Target, a helix-turn-helix DNA-binding protein: MSSPTRELIEIQLGATKRKSLTGLVRQGRQAGHGWRKIADAVSRESGIPVSHTTIARWFENEAVTS

Starting antibody Fv, with heavy (HC) and light (LC) chains each numbered sequentially: VH: QVQLVQSGAEVKKPGSSVKVSCKASGGTLSNQYISWVRQAPGQGLEWMGGILTNPGVANYAQKFQGRVTITADESTSTAYMELSSLRSEDTAVYYCARYEFDDDSDDDDEVGRKMIWGQGTTVTVSS VL: QSALTQPASVSASPGQSITISCTGTSSDVGRIDDVSWYQQHPGKAPKLLIFDVSYRISGVSHRFSGSKSGNTASLTISGLQAEDEADYYCASDDDKEPLVFGTGTKVTVL

Co-folded model of the target and the binder:
Amino acid sequence: MSSPTRELIEIQLGATKRKSLTGLVRQGRQAGHGWRKIADAVSRESGIPVSHTTIARWFENEAVTS
Amino acid sequence: QVQLVQSGAEVKKPGSSVKVSCKASGGTLSNQYISWVRQAPGQGLEWMGGILTNPGVANYAQKFQGRVTITADESTSTAYMELSSLRSEDTAVYYCARYEFDDDSDDDDEVGRKMIWGQGTTVTVSS
Amino acid sequence: QSALTQPASVSASPGQSITISCTGTSSDVGRIDDVSWYQQHPGKAPKLLIFDVSYRISGVSHRFSGSKSGNTASLTISGLQAEDEADYYCASDDDKEPLVFGTGTKVTVL
């Protein structure tokens, strides 16, 4: 179950950037970025602020870590 | 500097509606989430809802679901909040707000972002 | 319908430190991890001070710091000054809304 914040982020990224949240996170991880830099990029790209702790929590058990 | 300029104060009767505008000056509303927050006299802050200006998708606080409608017009760089079926407890200052993201902070403990608020619109509902 | 509970008021003399608590009405620790803090002077719009529990917004005095323990976030103001007299709100999301404000705390500088 996605949080309301995550849903807003996904809608904005999909509609305006043709990106998924997972894709943006994967891109950052592949570039060697930590969760703070990834969360800052997600926030800027979506216009919806999100903390690095929240991004890490959403993705700590998802495929992007593999 | 981007500013959010809101429409002027309103006096309304119970049962009517109010529509408050929020215009971006010195920038656009493109690709932004605009929040609406109100504050009754002597009371705390209360989030009402917000809108993703592209694609024009709004969401609402549960308390206001069914009474509030939030829209945006990119051509005029203006967002709107309309509250219907007004009651005396809707007397409040209504704010619009958005984040602006900036990556020029040198402090490890600082985040390069700020929040831009409109000046507030006082809505008075009296019988 | 979840509120973040804050004390109604806190007061101290100039130069002292104060701490404002913000406790979730649920036991969701993740909600406390996302806490922001806002300052509001009378007649003014709120100002964002701290995001993600402890990260100061650019330009905010280092006298303001945020922390958490368990289901409670805290805002500490050290070296209290007259201009710190204001209302303070914590905020976070919950399972239904992306932004929920705390009940607010009036800080009085004696």

All structures and binding outcomes here are computed predictions, with no affinity measurements behind them.

## Mutant 1

What HC N54→T is predicted to do to binding is strengthen it. In CDR-H2, the asparagine only grazes target Q12, A15 and T16, whereas the threonine rests against T16. Its branched, methyl-bearing side chain probably fits this helical surface more closely. The mutant becomes the running best.

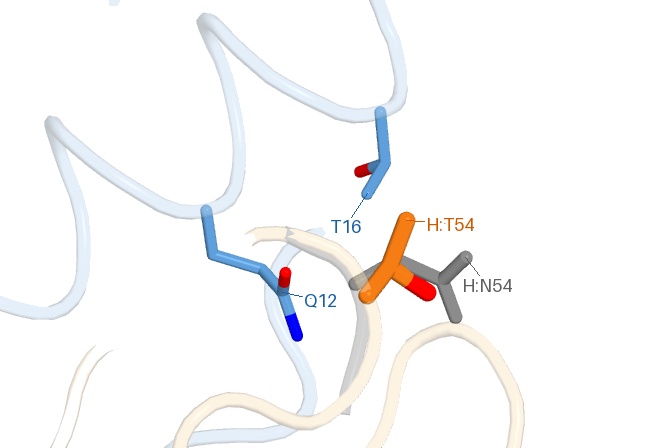
HC N54→T near target Q12 and T16, with the old side chain gray, the new one orange and target residues blue. Dashes in these pictures mark polar contacts in a single prediction; the text follows the consensus of the predictions, so the two can differ.

## Mutant 2

The HC F101→P/LC R31→Y variant is predicted to be a far weaker binder than the running best. HC F101, in CDR-H3, lies across target S43, R44, G47 and P49, while LC R31, in CDR-L1, has no consistent partner. The mutant cannot be placed reliably, so its contacts are unknown. Losing the ring and constraining the loop with proline is a plausible cause. Neither mutation is kept.

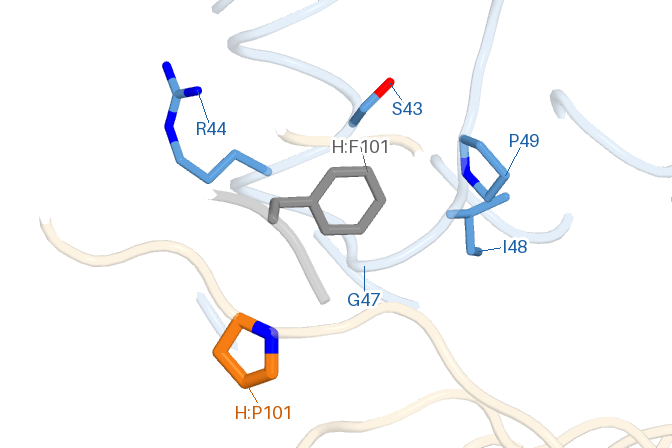
HC F101→P overlaid on the earlier design's pose, with target S43, R44, G47, I48 and P49.

## Mutant 3

As far as predicted binding goes, HC R113→M/LC Y55→S is beneficial. HC 113, in CDR-H3, trades a salt bridge to target D40 for nonpolar contact with P49. In CDR-L2, the tyrosine hydrogen-bonds to target R36 and leans on H52, whereas the serine merely brushes R36.

Backbone hydrogen bonds appear from HC D102 to target R44 and from LC D33 to target T53, while HC V111 leaves target D40 and LC D34 loses its bond to target S51. Covering P49 may outweigh the losses, although neither mutation is tested alone. Both are carried forward.

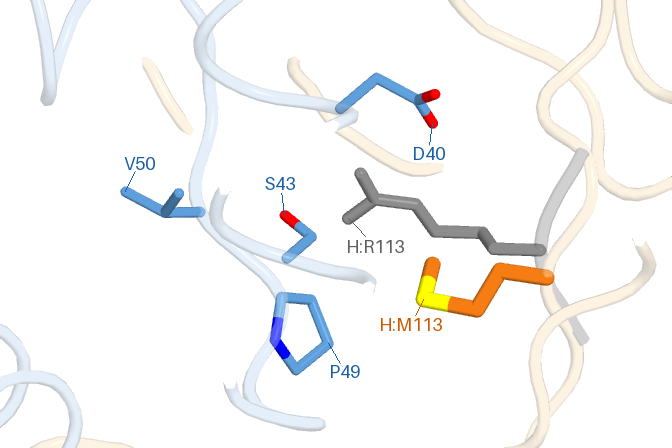
HC R113→M with target D40, S43, P49 and V50.

## Mutant 4

With HC Y99→N/LC D33→I, the binder is expected to bind far more weakly than the running best. HC Y99, in CDR-H3, sits against target P49. LC D33, in CDR-L1, makes a salt bridge to target R57 and a backbone hydrogen bond to T53. No dependable pose emerges for the mutant, and losing either the ring or the charge could be responsible. Both mutations are dropped.

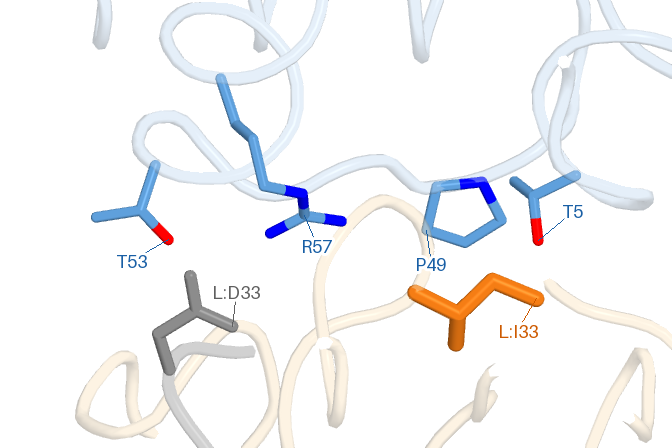
LC D33→I overlaid on the earlier design's pose, with target T5, P49, T53 and R57.

## Mutant 5

What LC D93→L does to modelled binding is weaken it. The CDR-L3 aspartate hydrogen-bonds to target T5. Leucine still touches T5 but cannot accept that bond, and LC P98 loses contact with target L8. This site appears to prefer a polar partner for the threonine, and the aspartate stays.

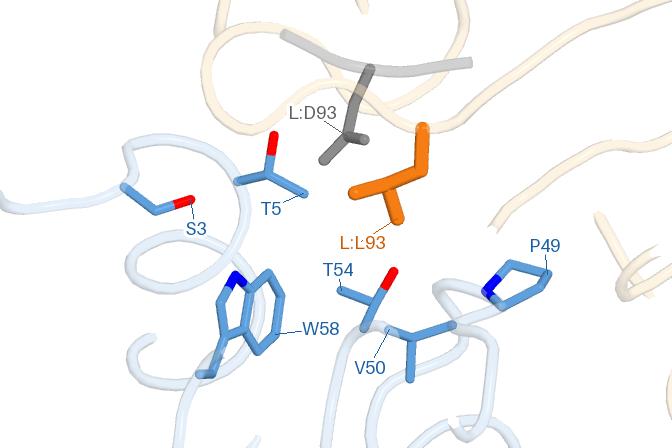
LC D93→L with target S3, T5, P49, V50, T54 and W58.

## Mutant 6

The HC F101→Y/HC S105→Y variant is a weaker predicted binder than the running best. At HC 101, tyrosine retains target S43, R44 and G47 but loses P49, perhaps because its hydroxyl shifts the ring. At HC 105, also in CDR-H3, serine has no stable contact and tyrosine only skims target R44. The pair is discarded.

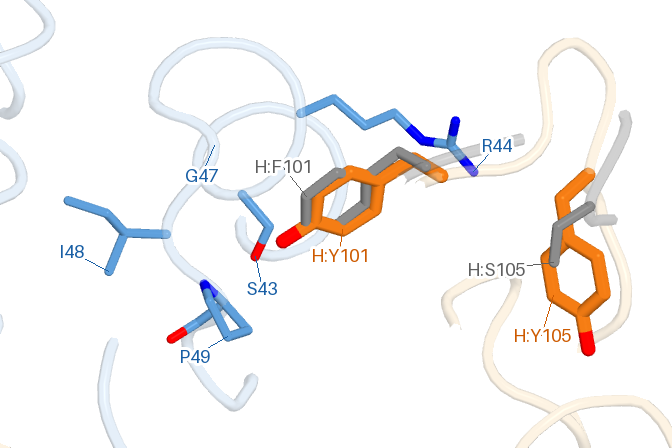
HC F101→Y/HC S105→Y with target S43, R44, G47, I48 and P49.

## Mutant 7

For predicted binding to the target, HC F101→L/HC D102→A is strongly detrimental. Leucine reaches only target R44, giving up S43, G47 and P49. Alanine preserves the neighboring backbone hydrogen bond to R44, although it removes a negative charge. The likelier cause is that leucine cannot cover the surface spanned by the flat ring. The running best is unchanged.

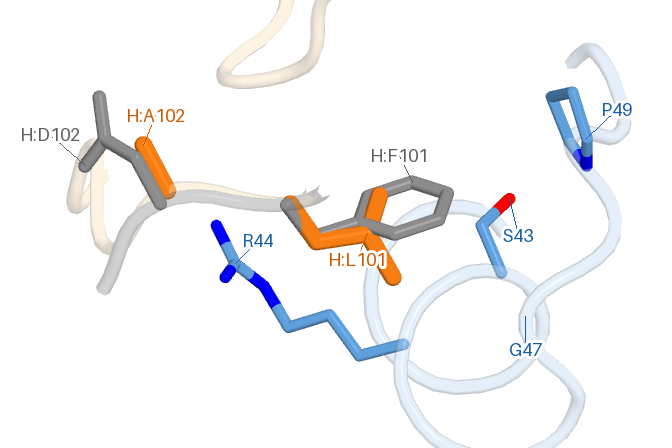
HC F101→L/HC D102→A with target S43, R44, G47 and P49.

## Mutant 8

Carrying HC Q32→Y/HC D102→T, the binder is predicted to bind about as strongly as the running best. Glutamine and tyrosine at HC 32, in CDR-H1, both make only glancing contact with target Q12. HC T102 keeps the bond to target R44, as expected of a backbone interaction. This tolerance further points to HC 101 as the problem in mutant 7. Neither mutation is adopted.

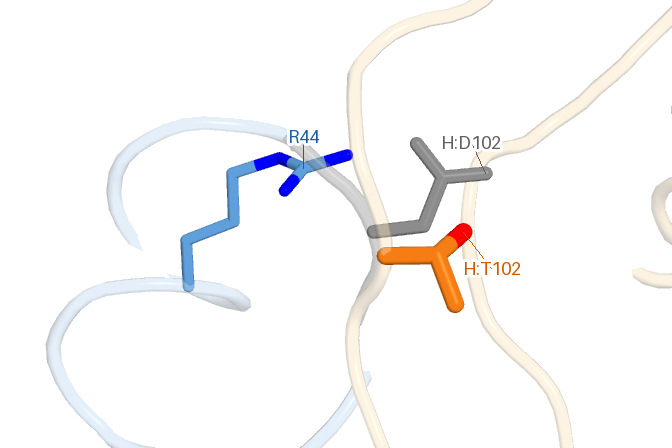
HC D102→T with target R44.

## Mutant 9

What HC Y99→E/LC R31→P does to predicted binding is weaken it greatly. HC Y99 contacts target P49, and LC R31 lies near the like-charged target R57. The mutant's position on the target is too uncertain to interpret. Any relief of repulsion may be outweighed by replacing a ring with a charge beside P49, or by proline distorting CDR-L1. Both mutations are set aside.

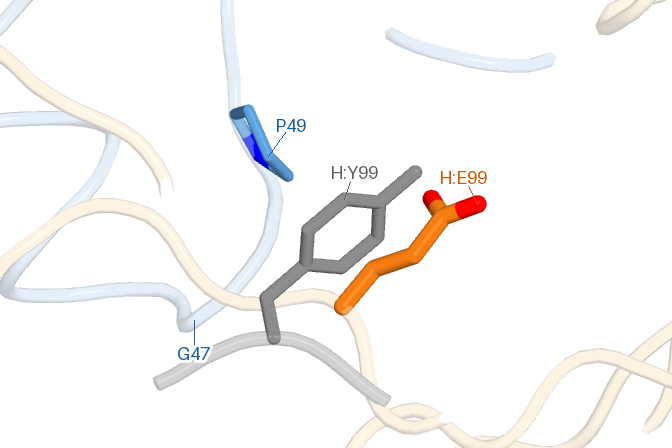
HC Y99→E overlaid on the earlier design's pose, with target G47 and P49.

## Mutant 10

The HC N31→S/LC P98→Y variant is expected to be a stronger binder than the running best. In CDR-H1, serine keeps the backbone hydrogen bond to target Q12 but gives up the asparagine's contact with T16. In CDR-L3, proline touches target P4 and L8, whereas tyrosine lies against T5 and L8. The ring may suit this helix better, but the pair does not reveal which mutation helps. Both enter the running best.

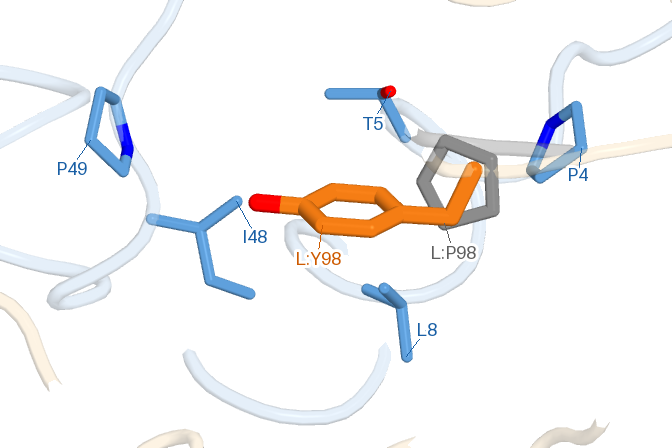
LC P98→Y with target P4, T5, L8, I48 and P49.

## Mutant 11

As far as computed binding goes, the double reversion HC T54→N/LC Y98→P is highly detrimental. HC N54 loses target T16 and only grazes Q12, while LC P98 loses target L8 and scarcely reaches T5. Hydrogen bonds from the HC G112 backbone to target R44 and from LC D93 to target T5 also disappear. Loosening both ends of the same target helix probably unsettles the wider interface. The reversions are not kept.

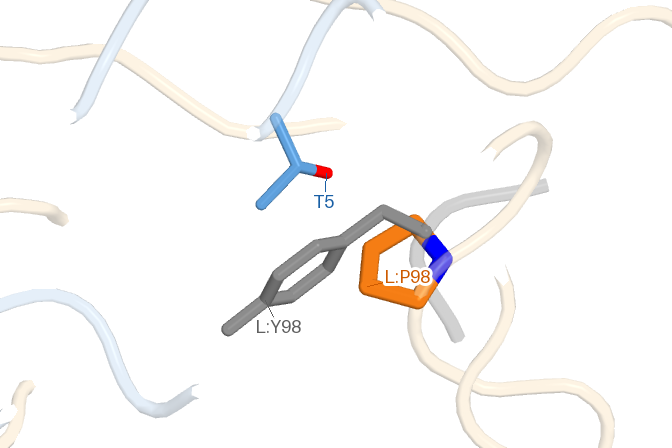
LC Y98→P near target T5, with the old binder overlaid on the new pose.

## Mutant 12

With LC Y98→Q, the binder is predicted to bind about as well as the running best. Glutamine gives up target T5 and L8 and finds no lasting partner. HC V57 gains target L8, and LC D33 touches and hydrogen-bonds to target T53. Meanwhile HC T54, P55 and G112 lose target T16, A15 and R44, respectively.

These shifts may offset one another. The ring thus seems dispensable, and any benefit at LC 98 in mutant 10 may come from removing proline. The tyrosine is retained.

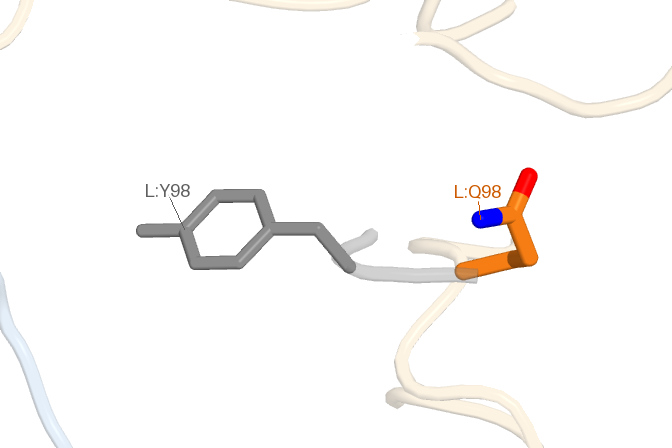
LC Y98→Q, with the old binder overlaid on the new pose and no target residue close enough to draw.

## Mutant 13

What LC D34→R is expected to do to binding is weaken it. The CDR-L1 aspartate lightly touches target S51 and T54, while arginine contacts T54 and T5 and hydrogen-bonds to the latter. LC D52 exchanges its hydrogen bonds with target H52 for bonds to S51 and T54, and HC G112 loses its bond to target R44. That rearrangement, or a positive charge near target R57, may cost more than the new contacts supply. The aspartate remains.

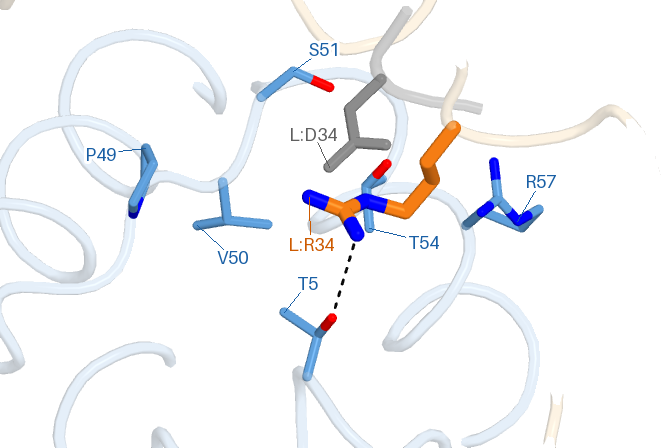
LC D34→R with target T5, P49, V50, S51, T54 and R57.

## Mutant 14

The HC Y33→H/HC G112→L variant is modelled as a weaker binder than the running best. In CDR-H1, tyrosine rests on target L8, whereas the smaller histidine only brushes L8 and I48. In CDR-H3, leucine loses the glycine's backbone hydrogen bond to target R44, possibly by restricting the loop's shape. New contacts from LC S55 to target R36 and LC Y98 to target I48 apparently do not compensate. Neither mutation is carried forward.

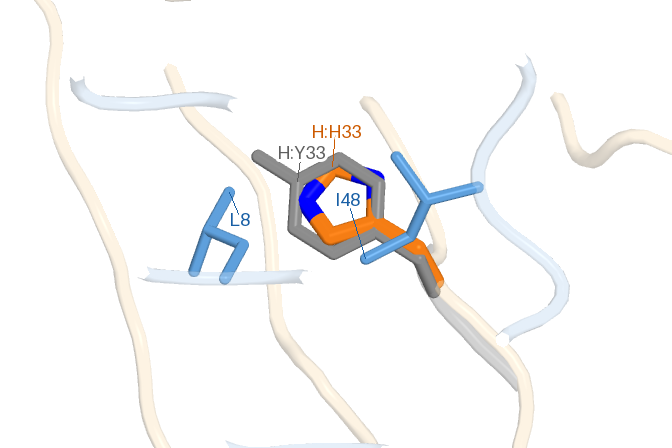
HC Y33→H with target L8 and I48.

## Mutant 15

In terms of predicted binding, HC F101→Y/HC D103→W is strongly detrimental. Tyrosine keeps target S43 and G47 but loses R44 and P49. Tryptophan at HC 103, like the aspartate, makes only marginal contact with target R44. HC G112 loses its backbone bond to that arginine, while LC S55 gains a hydrogen bond to target R36. As in mutant 6, tyrosine seems to fit less well, though added CDR-H3 bulk may contribute. The pair is dropped.

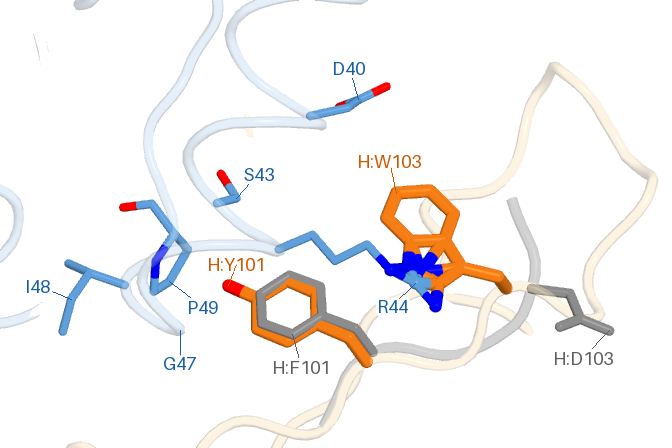
HC F101→Y/HC D103→W with target D40, S43, R44, G47, I48 and P49.

## Final design

The overall best is mutant 10: VH: QVQLVQSGAEVKKPGSSVKVSCKASGGTLSSQYISWVRQAPGQGLEWMGGILTTPGVANYAQKFQGRVTITADESTSTAYMELSSLRSEDTAVYYCARYEFDDDSDDDDEVGMKMIWGQGTTVTVSS VL: QSALTQPASVSASPGQSITISCTGTSSDVGRIDDVSWYQQHPGKAPKLLIFDVSSRISGVSHRFSGSKSGNTASLTISGLQAEDEADYYCASDDDKEYLVFGTGTKVTVL

It carries HC N31→S/HC N54→T/HC R113→M/LC Y55→S/LC P98→Y and is predicted to bind far more strongly than the starting Fv, with a confidently modelled interface.

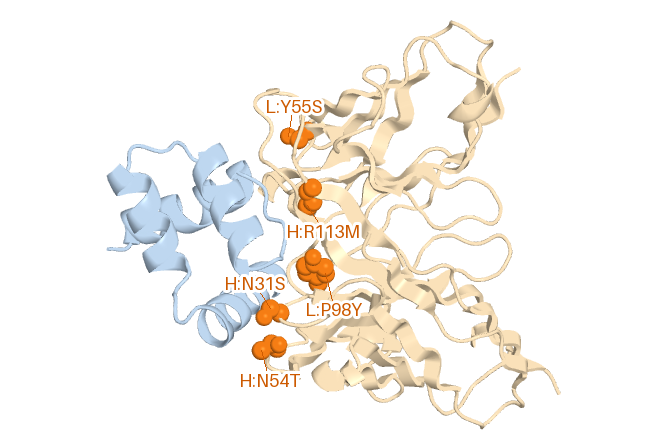
The final complex, with the target pale blue, the binder pale orange and side chains that differ from the start as orange spheres.

The predictions favor nonpolar cover over the target loop around P49, supplied by HC Y99, F101 and M113 and by LC framework residue F51. Phenylalanine at HC 101 and tyrosine at HC 99 appear especially valuable, although every replacement came with a second mutation. Along the target helix bearing L8, I11, Q12, A15 and T16, they favor close packing from HC Y33, L52, T54, P55 and V57.

The favored polar contacts are LC D93 with target T5, LC D52 with target H52, and the HC D102 and G112 backbones with target R44, which also forms a salt bridge to HC D104. HC 32, HC 102 and LC 98 tolerate some variation. The predictions argue against trading away the rings at HC 33, 99 and 101, adding bulk to CDR-H3, restoring HC N54 and LC P98 together, or replacing LC D93 with a hydrophobic residue or LC D34 with a positive one.